The target was a helix-turn-helix protein from Actinomycetota.

Target sequence: MLTPERWSEFADLLDQTRKTRHLSIRATARLAGVPATTVQGWLDGTHNPSPTSRPQFLRLVSELGLDQKLPPGC

Starting antibody Fv, with the heavy and light chains each numbered sequentially: VH: QVQLVQSGAEVKKPGSSVKVSCKASGYTFTKHYLSWVRQAPGQGLEYLGYINPSNGETNYNDKFKGRVTITADKSTSTAYMELSSLRSEDTAVYYCARPGENRKQISLAVWGQGTMVTVSS VL: DVVMTQSPLSLPVTLGQPASISCRSSQSLEYLNGINLLYWFQQRPGQSPRRLIYKASNRDSGVPDRFSGSGSGTDFTLKISRVEAEDVGVYYCMQSYEWPYTFGQGTKLEIK

Co-folded model of the target and the binder:
Amino acid sequence: MLTPERWSEFADLLDQTRKTRHLSIRATARLAGVPATTVQGWLDGTHNPSPTSRPQFLRLVSELGLDQKLPPGC
Amino acid sequence: QVQLVQSGAEVKKPGSSVKVSCKASGYTFTKHYLSWVRQAPGQGLEYLGYINPSNGETNYNDKFKGRVTITADKSTSTAYMELSSLRSEDTAVYYCARPGENRKQISLAVWGQGTMVTVSS
Amino acid sequence: DVVMTQSPLSLPVTLGQPASISCRSSQSLEYLNGINLLYWFQQRPGQSPRRLIYKASNRDSGVPDRFSGSGSGTDFTLKISRVEAEDVGVYYCMQSYEWPYTFGQGTKLEIK
């Protein structure tokens, strides 16, 4: 299980990576297949992704090339 | 001004339960995890667990073997910690604490004033 | 559980002199991009703990610049460049890398 502290740091990395690739919040949401508000919630870094949205979150992580930065069990 | 205000001191007999409250103000209660930490007299600090107030999810330190229950009431912005089957070694000051940075989960930035729980025969 | 070991446990210091407190973890606390999930707290007599340093080296708002944190991996240090009377208390390190979060035993700083 990702501690709240490690989740917050990963959310920052995610936000920086999407910016480096010039992806807006809306474009990121299209890539992940979720509403823009869901992406904003992930990038806020205050809460882990919901169980319902976790598959889409993991897809986004893979699309951005960040799989190896997630600890096992995420 | 962010504040965590805890309930008053308790004196309890072994085998009973105690429930300590932590009233949050000055921020959006559901935006931050809330943690419980204790300190026995003359001893160090020990983490009990934390709660996500937005959905009620908790994580507990296995040292307490299910004797700890943490809850949150969104309508009153108040978290609770209940410790059951009290023993004399549970005598301690109990603190609530939360992360302090906006949009960051950086542990234990803001602390309550502490609640002394004394367990004696 | 991650074991956090502080030294010294008791630290008498002459007013105005430097102080140094060591914290060692049983496993690396280094996470993404070299960030170390290590914190320092001060507890003055009769008070709640107060966070001084987060992520090994970042001072919290309102913490005097005579306090500094350093280190990485498993070895961390809190330094006070010139000890003042108000610095009396117990200092704890804590890790948030692995649940349960764990503290060092504490270092009691006293003015001699």
């Amino acid at each position: 299980m990702l501690t709240p502290e490690r989740w917050s740091e990963f959310a920052d990395l995610l936000d920086q990576t999407r910016k480096t690739r010039h992806l807006s919040i809306r474009a990121t949401a299209r890539l992940a297949g979720v509403p823009a508000t869901t992406v904003q919630g992930w990038l806020d870094g205050t809460h882990n992704p919901s169980p319902t949205s976790r598959p889409q979150f993991l897809r986004l992580v893979s699309e951005l090339g960040l799989d190896q930065k997630l600890p096992p069990g995420c | 001004q962010v504040q965590l205000v805890q309930s008053g001191a308790e004196v309890k007999k072994p085998g009973s339960s105690v429930k300590v409250s932590c009233k949050a103000s000055g921020y959006t209660f559901t935006k931050h995890y809330l943690s419980w930490v204790r300190q026995a007299p003359g001893q160090g600090l020990e983490y009990l667990g934390y709660i996500n107030p937005s959905n009620g999810e908790t994580n507990y330190n296995d040292k307490f073997k299910g004797r700890v229950t943490i809850t949150a009431d969104k309508s009153t912005s108040t978290a609770y910690m209940e410790l059951s089957s009290l023993r004399s070694e549970d005598t301690a000051v109990y603190y609530c604490a939360r992360p302090g940075e906006n949009r960051k989960q950086i542990s234990l930035a803001v602390w309550g004033q502490g609640t002394m729980v004394t367990v004696s025969s | 559980d991650v074991v956090m070991t502080q030294s010294p446990l008791s630290l008498p210091v002459t007013l105005g002199q430097p102080a140094s407190i060591s914290c060692r973890s049983s496993q690396s606390l280094e996470y993404l991009n070299g960030i170390n999930l290590l914190y320092w707290f001060q507890q003055r007599p009769g008070q709640s703990p107060r966070r001084l340093i987060y992520k090994a080296s970042n001072r919290d708002s309102g913490v005097p610049d005579r306090f500094s944190g350093s280190g990485s991996g498993t070895d961390f240090t809190l330094k006070i460049s010139r000890v003042e009377a108000e610095d009396v208390g117990v200092y704890y390190c804590m890790q948030s890398y692995e649940w349960p979060y764990t503290f060092g035993q504490g270092t009691k700083l006293e003015i001699k």

All structures and outcomes described here were computed by a structure prediction model, and none has been tested experimentally.

## Design 1: light 31 and 96

The first design carried light Tyr31→Ala + light Ser96→Arg. The tyrosine had rested against target Arg6, Glu9 and Pro71, while the serine touched target Glu5 and hydrogen-bonded to Thr3 through its backbone.

Predicted binding was weaker, so the start remained the incumbent. No reliable pose emerged, though losing a broad aromatic contact or crowding the serine's site could have been responsible.

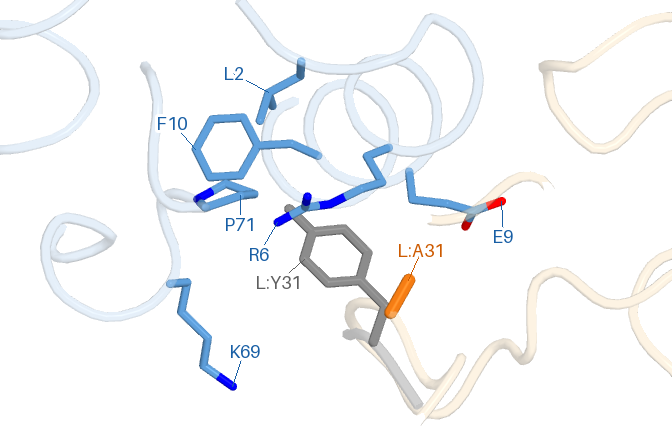
Light Tyr31→Ala near target Arg6, Glu9 and Pro71, with the old side chain gray, the new one orange and target residues blue. Throughout, dashed lines are the polar contacts of just the one model drawn; the text follows the consensus of the predictions, so the two can differ.

## Design 2: light 35 and 99

Light Ile35→Thr + light Trp99→Asn replaced an isoleucine lying against target Glu9 and a tryptophan that grazed target Thr3.

Predicted affinity rose, and this became the incumbent. Light Thr35 kept the Glu9 contact and added a hydrogen bond, while light Asn99 only brushed the target's first three residues. A hydroxyl plausibly suited the carboxylate, but either replacement could have supplied the gain.

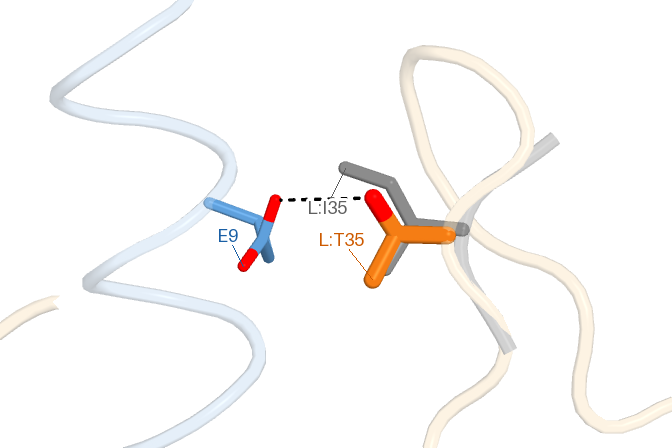
Light Ile35→Thr beside target Glu9.

## Design 3: heavy 107, light 37 and 97

Next came heavy Ser107→Arg + light Leu37→Pro + light Tyr97→His. The serine had hydrogen-bonded to target Glu5, the tyrosine to target Arg6, and the leucine had touched both.

Predicted affinity fell sharply, and the binder could not be placed with confidence. All three replacements bordered the same two target residues, and proline may also have distorted the light chain's backbone.

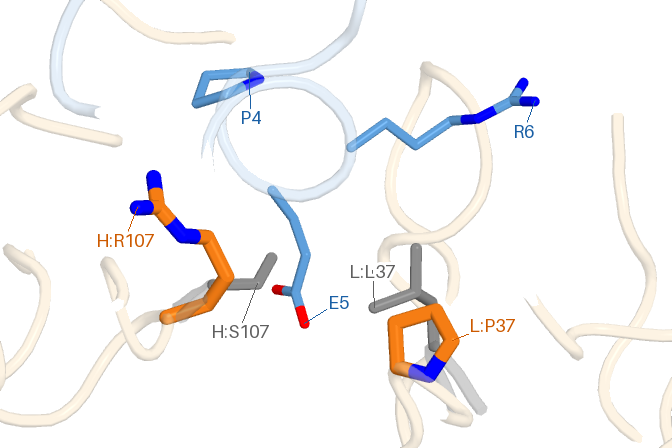
Heavy Ser107→Arg + light Leu37→Pro near target Pro4, Glu5 and Arg6.

## Design 4: heavy 59, light 96 and 101

This design combined heavy Asn59→Arg + light Ser96→Asp + light Tyr101→Phe. The asparagine had no consistent partner. Both light residues had contacted target Thr3 and Glu5, with the tyrosine hydrogen-bonding to Glu5.

The combination was predicted to weaken binding. Heavy Arg59 reached the backbone of target Met1, but light Asp96 put a negative charge beside target Glu5, which lost its hydrogen bonds from light 101 and heavy Ser107. Poorer surroundings for that glutamate were the likely cost.

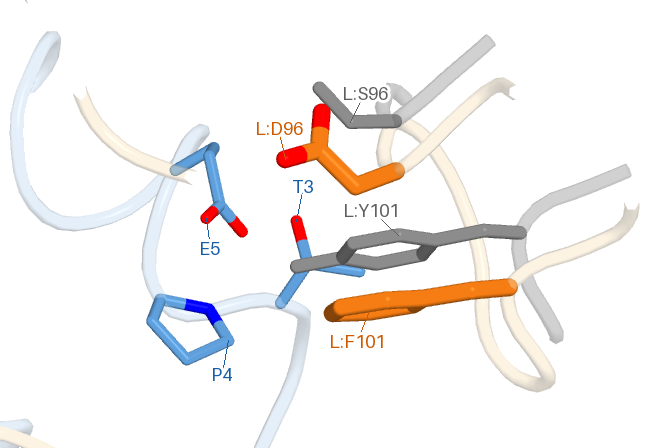
Light Tyr101→Phe + light Ser96→Asp beside target Thr3, Pro4 and Glu5.

## Design 5: heavy 57, 103 and 107

The replacements were heavy Glu57→Arg + heavy Arg103→Lys + heavy Ser107→Gly. The glutamate had made no lasting contact, the arginine had skimmed target Ser8, Leu43, Asp44 and Thr46, and the serine had hydrogen-bonded to target Glu5.

Predicted binding was stronger, and all three were carried forward. Heavy Gly107 bonded to Glu5 through its backbone, heavy Arg57 approached target residues 48–51, and heavy Lys103 stayed peripheral. Heavy Ser54 also gained a hydrogen bond to target His47. Glycine may have let Glu5 settle against the loop, though its effect was not isolated.

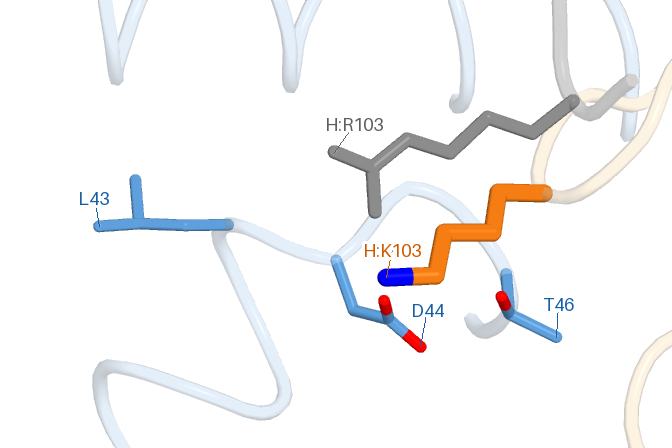
Heavy Arg103→Lys near target Leu43, Asp44 and Thr46.

## Design 6: heavy 31 and 99, light 35

Heavy Lys31→Phe + heavy Pro99→Ile + light Thr35→Ser changed a lysine salt-bridged to target Asp44, a proline without a regular partner and a threonine touching target Glu9.

Predicted affinity hardly moved, and the incumbent stayed. Heavy Ile99 met target Pro4, and light Ser35 hydrogen-bonded to Glu9. Heavy Lys103 took over the Asp44 salt bridge, perhaps offsetting its loss at heavy 31.

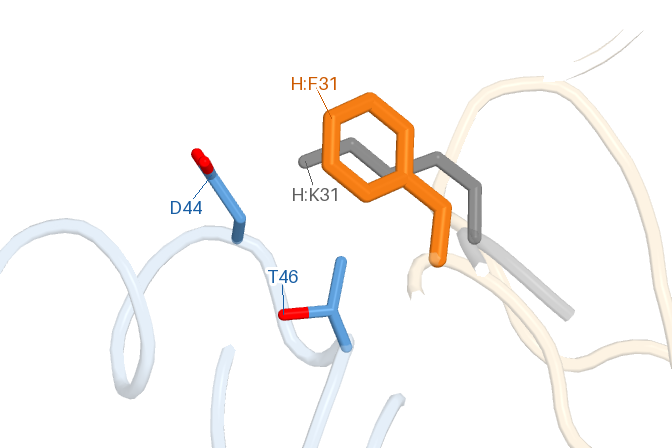
Heavy Lys31→Phe near target Asp44 and Thr46.

## Design 7: heavy 104 and 106, light 55

In heavy Lys104→Leu + heavy Ile106→Asn + light Lys55→His, the heavy lysine had paired with target Asp12 and the light lysine with target Glu9. The isoleucine had only grazed target Glu5.

Predicted binding was much weaker, with no dependable pose. Removing two salt bridges to the target's acidic first helix was the most plausible cause.

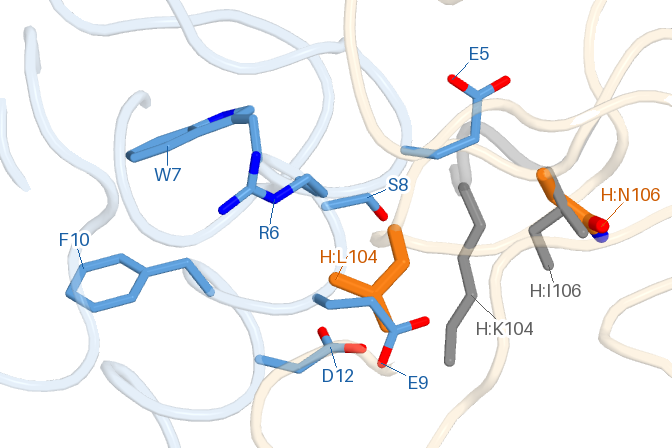
Heavy Lys104→Leu + heavy Ile106→Asn, laid onto the incumbent's pose near target Glu5, Glu9 and Asp12.

## Design 8: heavy 105, light 99 and 101

This design introduced heavy Gln105→Asn + light Asn99→Tyr + light Tyr101→Ile. The glutamine had lain against target Pro4 and Ser8, and the asparagine near the target's N-terminus. The tyrosine had touched target Thr3 and hydrogen-bonded to Glu5.

A large fall in predicted affinity followed. Light Tyr99 reached Thr3 and Pro4, but heavy Asn105 and light Ile101 held no stable contacts. Both were probably too short to replace what was removed.

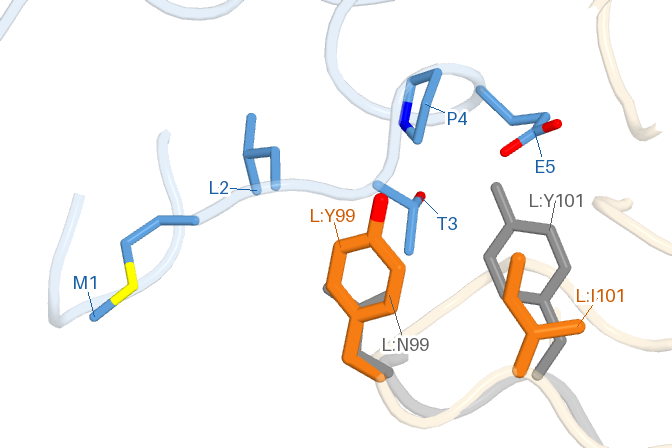
Light Asn99→Tyr + light Tyr101→Ile beside target Met1 through Glu5.

## Design 9: heavy 52 and 107, light 96

Heavy Asn52→His + heavy Gly107→Arg + light Ser96→Gly altered an asparagine loosely touching target His47 and a glycine bonded to target Glu5. The serine had contacted target Thr3 and Glu5.

Predicted affinity fell. Heavy His52 bonded to the backbone of target Thr46, and light Gly96 kept the backbone bond to Thr3. However, neither light Gly96 nor heavy Arg107 engaged Glu5, suggesting that fit mattered more than complementary charge at heavy 107.

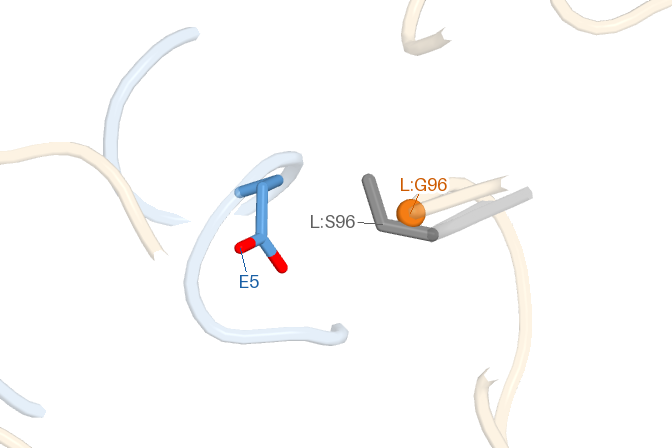
Light Ser96→Gly beside target Glu5.

## Design 10: heavy 33 and 107, light 97

Here the replacements were heavy Tyr33→Phe + heavy Gly107→Ala + light Tyr97→Ile. The old residues had contacted target Pro4, Glu5 and Arg6, respectively.

Together they were predicted to weaken binding. All three contacts survived, including the backbone hydrogen bonds, and heavy Phe33 also reached target Thr46. The contacts did not explain the decline.

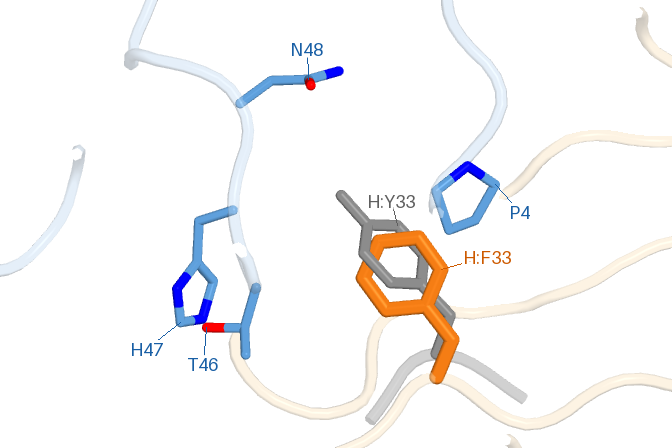
Heavy Tyr33→Phe near target Pro4, Thr46, His47 and Asn48.

## Design 11: heavy 33 and 107, light 32

Heavy Tyr33→Trp + heavy Gly107→Leu + light Leu32→Tyr enlarged three residues. The tyrosine had touched target Pro4, the glycine had bonded to target Glu5, and the leucine had nestled against target Phe10, Leu13 and Lys69.

Predicted binding was far weaker. Both new rings formed hydrogen bonds to the target backbone, but light Tyr32 lacked the Phe10 contact and heavy Leu107 lacked the backbone bond to Glu5. The added bulk may have prevented close seating.

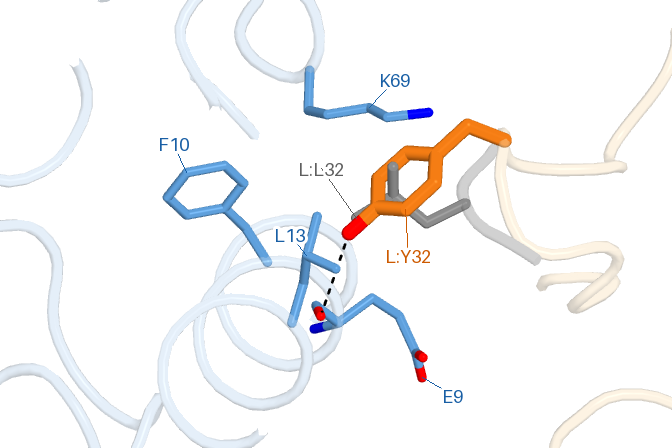
Light Leu32→Tyr among target Glu9, Phe10, Leu13 and Lys69.

## Design 12: heavy 52 and 54

Heavy Asn52→Ala + heavy Ser54→Ile changed two neighbors of target His47. The asparagine had brushed it, and the serine had hydrogen-bonded to it.

Predicted binding was essentially unchanged, and neither replacement was kept. Heavy Ile54 leaned on target Thr46 and His47, so nonpolar contact may have compensated for the lost bond.

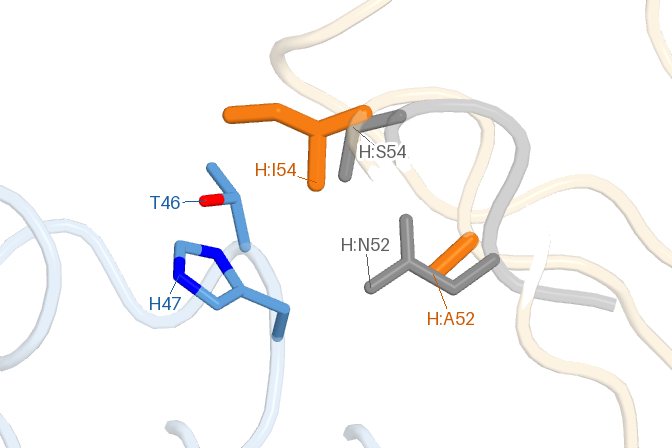
Heavy Ser54→Ile + heavy Asn52→Ala beside target Thr46 and His47.

## Design 13: heavy 103 and 106, light 35

The next set was heavy Lys103→Arg + heavy Ile106→Gly + light Thr35→Ser. The lysine had skimmed target Asp44 and Thr46, the isoleucine had grazed target Glu5, and the threonine had rested on target Glu9.

Predicted affinity rose, making this the incumbent. Heavy Arg103 formed a salt bridge with target Asp12 and hydrogen-bonded to target Ser8 and the backbone of Asp44. Light Ser35 bonded to Glu9. Arginine had made only marginal contact at heavy 103 before design 5, so the glycines at heavy 106 and 107 may have helped the loop position it.

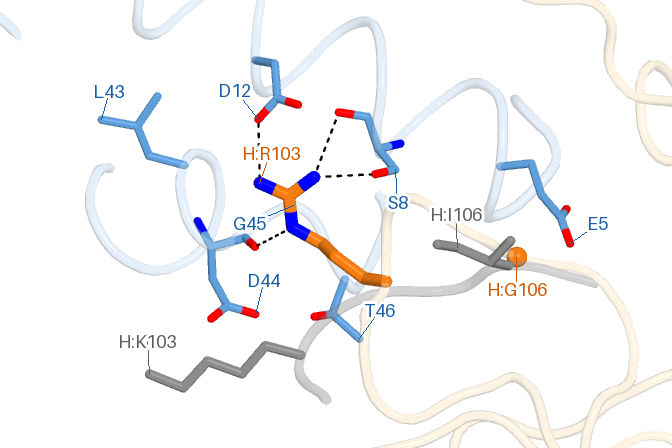
Heavy Lys103→Arg + heavy Ile106→Gly near target Glu5, Ser8, Asp12 and Asp44, with the old binder laid onto the new pose.

## Design 14: heavy 54, light 31 and 35

In heavy Ser54→Thr + light Tyr31→Trp + light Ser35→Ile, the heavy serine had only brushed target His47. The tyrosine had contacted target Arg6, Glu9 and Lys69, and the light serine had bonded to Glu9.

Predicted affinity stayed about level, leaving the incumbent in place. Light Trp31 covered target Leu2, Arg6, Glu9 and Pro71. Light Ile35 could not hydrogen-bond to Glu9, but heavy Lys104 gained a salt bridge there, possibly balancing the exchange.

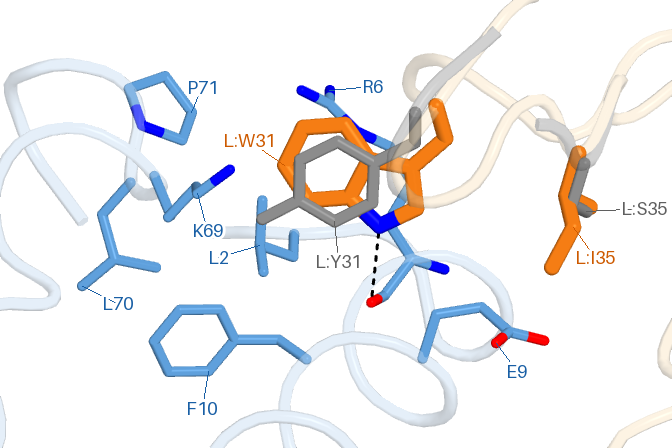
Light Tyr31→Trp + light Ser35→Ile near target Leu2, Arg6, Glu9 and Pro71.

## Design 15: heavy 33, light 31 and 37

This design carried heavy Tyr33→Ser + light Tyr31→Asn + light Leu37→Tyr. The heavy tyrosine had covered target Pro4 and His47, the light tyrosine target Arg6 and Glu9, and the leucine target Glu5 and Arg6.

The set was predicted to weaken binding greatly. Both new light residues hydrogen-bonded to Glu9, but heavy Ser33 scarcely reached Pro4, and heavy Lys104 lost its salt bridge to target Asp12. The new polar contacts apparently could not make up for the two lost rings and the bridge.

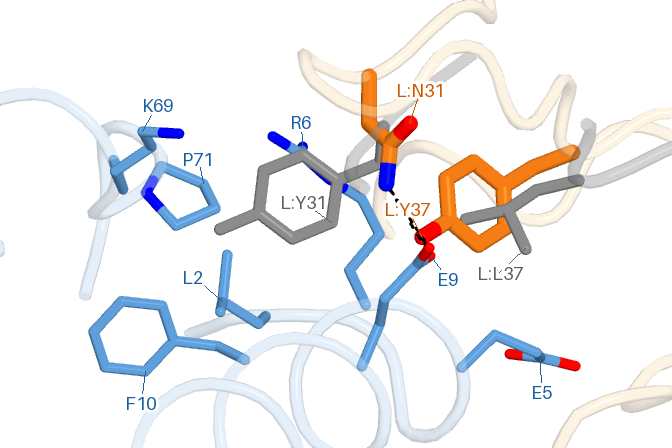
Light Tyr31→Asn + light Leu37→Tyr near target Glu5, Arg6 and Glu9.

## Design 16: heavy 33 and 104, light 97

Heavy Tyr33→His + heavy Lys104→Tyr + light Tyr97→Trp replaced, in order, a ring against target Pro4 and His47, a charge paired with target Asp12, and a tyrosine bonded to target Arg6.

Predicted affinity fell steeply. Heavy His33 retained only Pro4, heavy Tyr104 offered Asp12 a hydrogen bond in place of the salt bridge, and light Trp97 lacked the side-chain bond to Arg6. As in design 7, lost positive charge probably contributed.

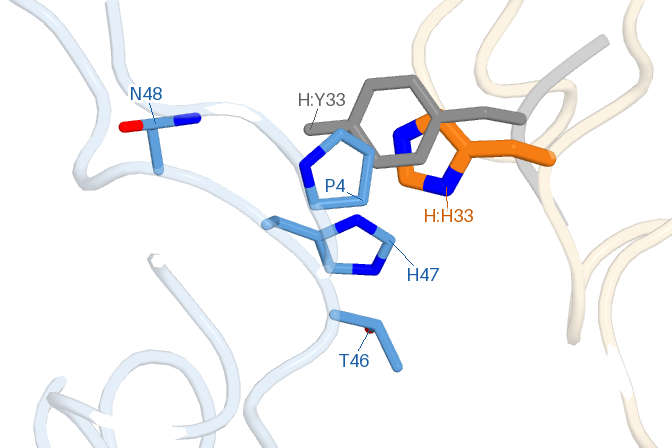
Heavy Tyr33→His near target Pro4, Thr46, His47 and Asn48.

## Design 17: heavy 57, light 97 and 99

The replacements were heavy Arg57→Glu + light Tyr97→Phe + light Asn99→Phe. The arginine had touched target Ser50 and Pro51, the tyrosine had bonded to target Arg6, and the asparagine had skirted the target's N-terminus.

Predicted binding was comparable, and the incumbent was retained. Heavy Glu57 found a salt bridge with target Arg54, while light Phe99 stayed marginal. Light Phe97 preserved the packing and backbone bond to Arg6, suggesting that the hydroxyl was dispensable.

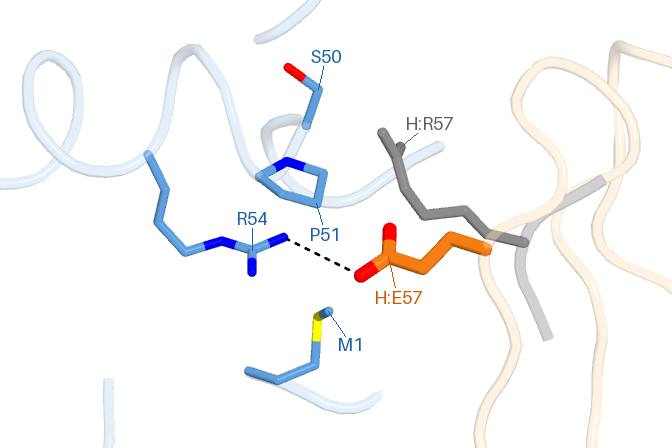
Heavy Arg57→Glu near target Ser50, Pro51 and Arg54.

## The best design and what the predictions favored

Design 13 ranked highest, with much stronger predicted binding than the start and a moderately confident interface. It differed from the start by heavy Glu57→Arg + heavy Ile106→Gly + heavy Ser107→Gly + light Ile35→Ser + light Trp99→Asn.

Its sequence: VH: QVQLVQSGAEVKKPGSSVKVSCKASGYTFTKHYLSWVRQAPGQGLEYLGYINPSNGRTNYNDKFKGRVTITADKSTSTAYMELSSLRSEDTAVYYCARPGENRKQGGLAVWGQGTMVTVSS VL: DVVMTQSPLSLPVTLGQPASISCRSSQSLEYLNGSNLLYWFQQRPGQSPRRLIYKASNRDSGVPDRFSGSGSGTDFTLKISRVEAEDVGVYYCMQSYENPYTFGQGTKLEIK

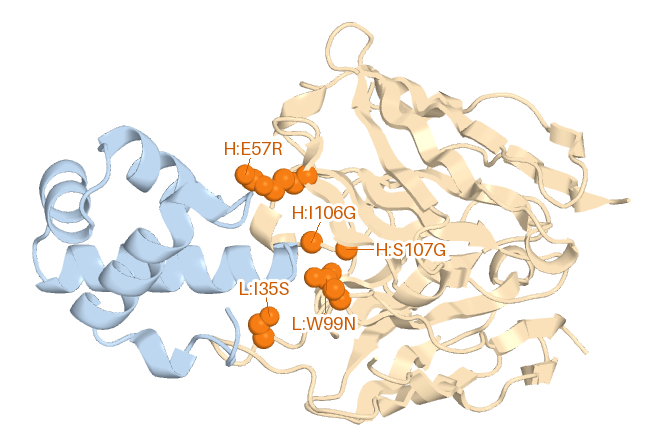
The whole final complex, with the target pale blue, the binder pale orange and side chains that differ from the start as orange spheres.

Because every design changed several residues, the preferences at single positions remained inferences. Above all, the predictions favored positive charges and hydrogen-bond donors along the target's acidic first helix. Heavy Arg103 and Lys104 met target Asp12, light Lys55 and Ser35 met target Glu9, and light Tyr101 and the backbone of heavy Gly107 held target Glu5.

Around those contacts, they favored aromatic rings at heavy 33 and light 31, with tyrosine at the former and tyrosine or tryptophan at the latter. Light 97 accepted tyrosine or phenylalanine against target Arg6. Light Leu32 supplied nonpolar contact with target Phe10 and Leu13, and light Leu37 lay against target Glu5 and Arg6. Heavy 52, 54 and 57 and light 35 and 99 tolerated more variety.

The predictions disfavored designs that removed the lysine salt bridges to target Glu9 and Asp12, traded interface rings for small side chains, or put an acid beside target Glu5. Near that glutamate they favored staying small, with serine at light 96 and glycine at heavy 107.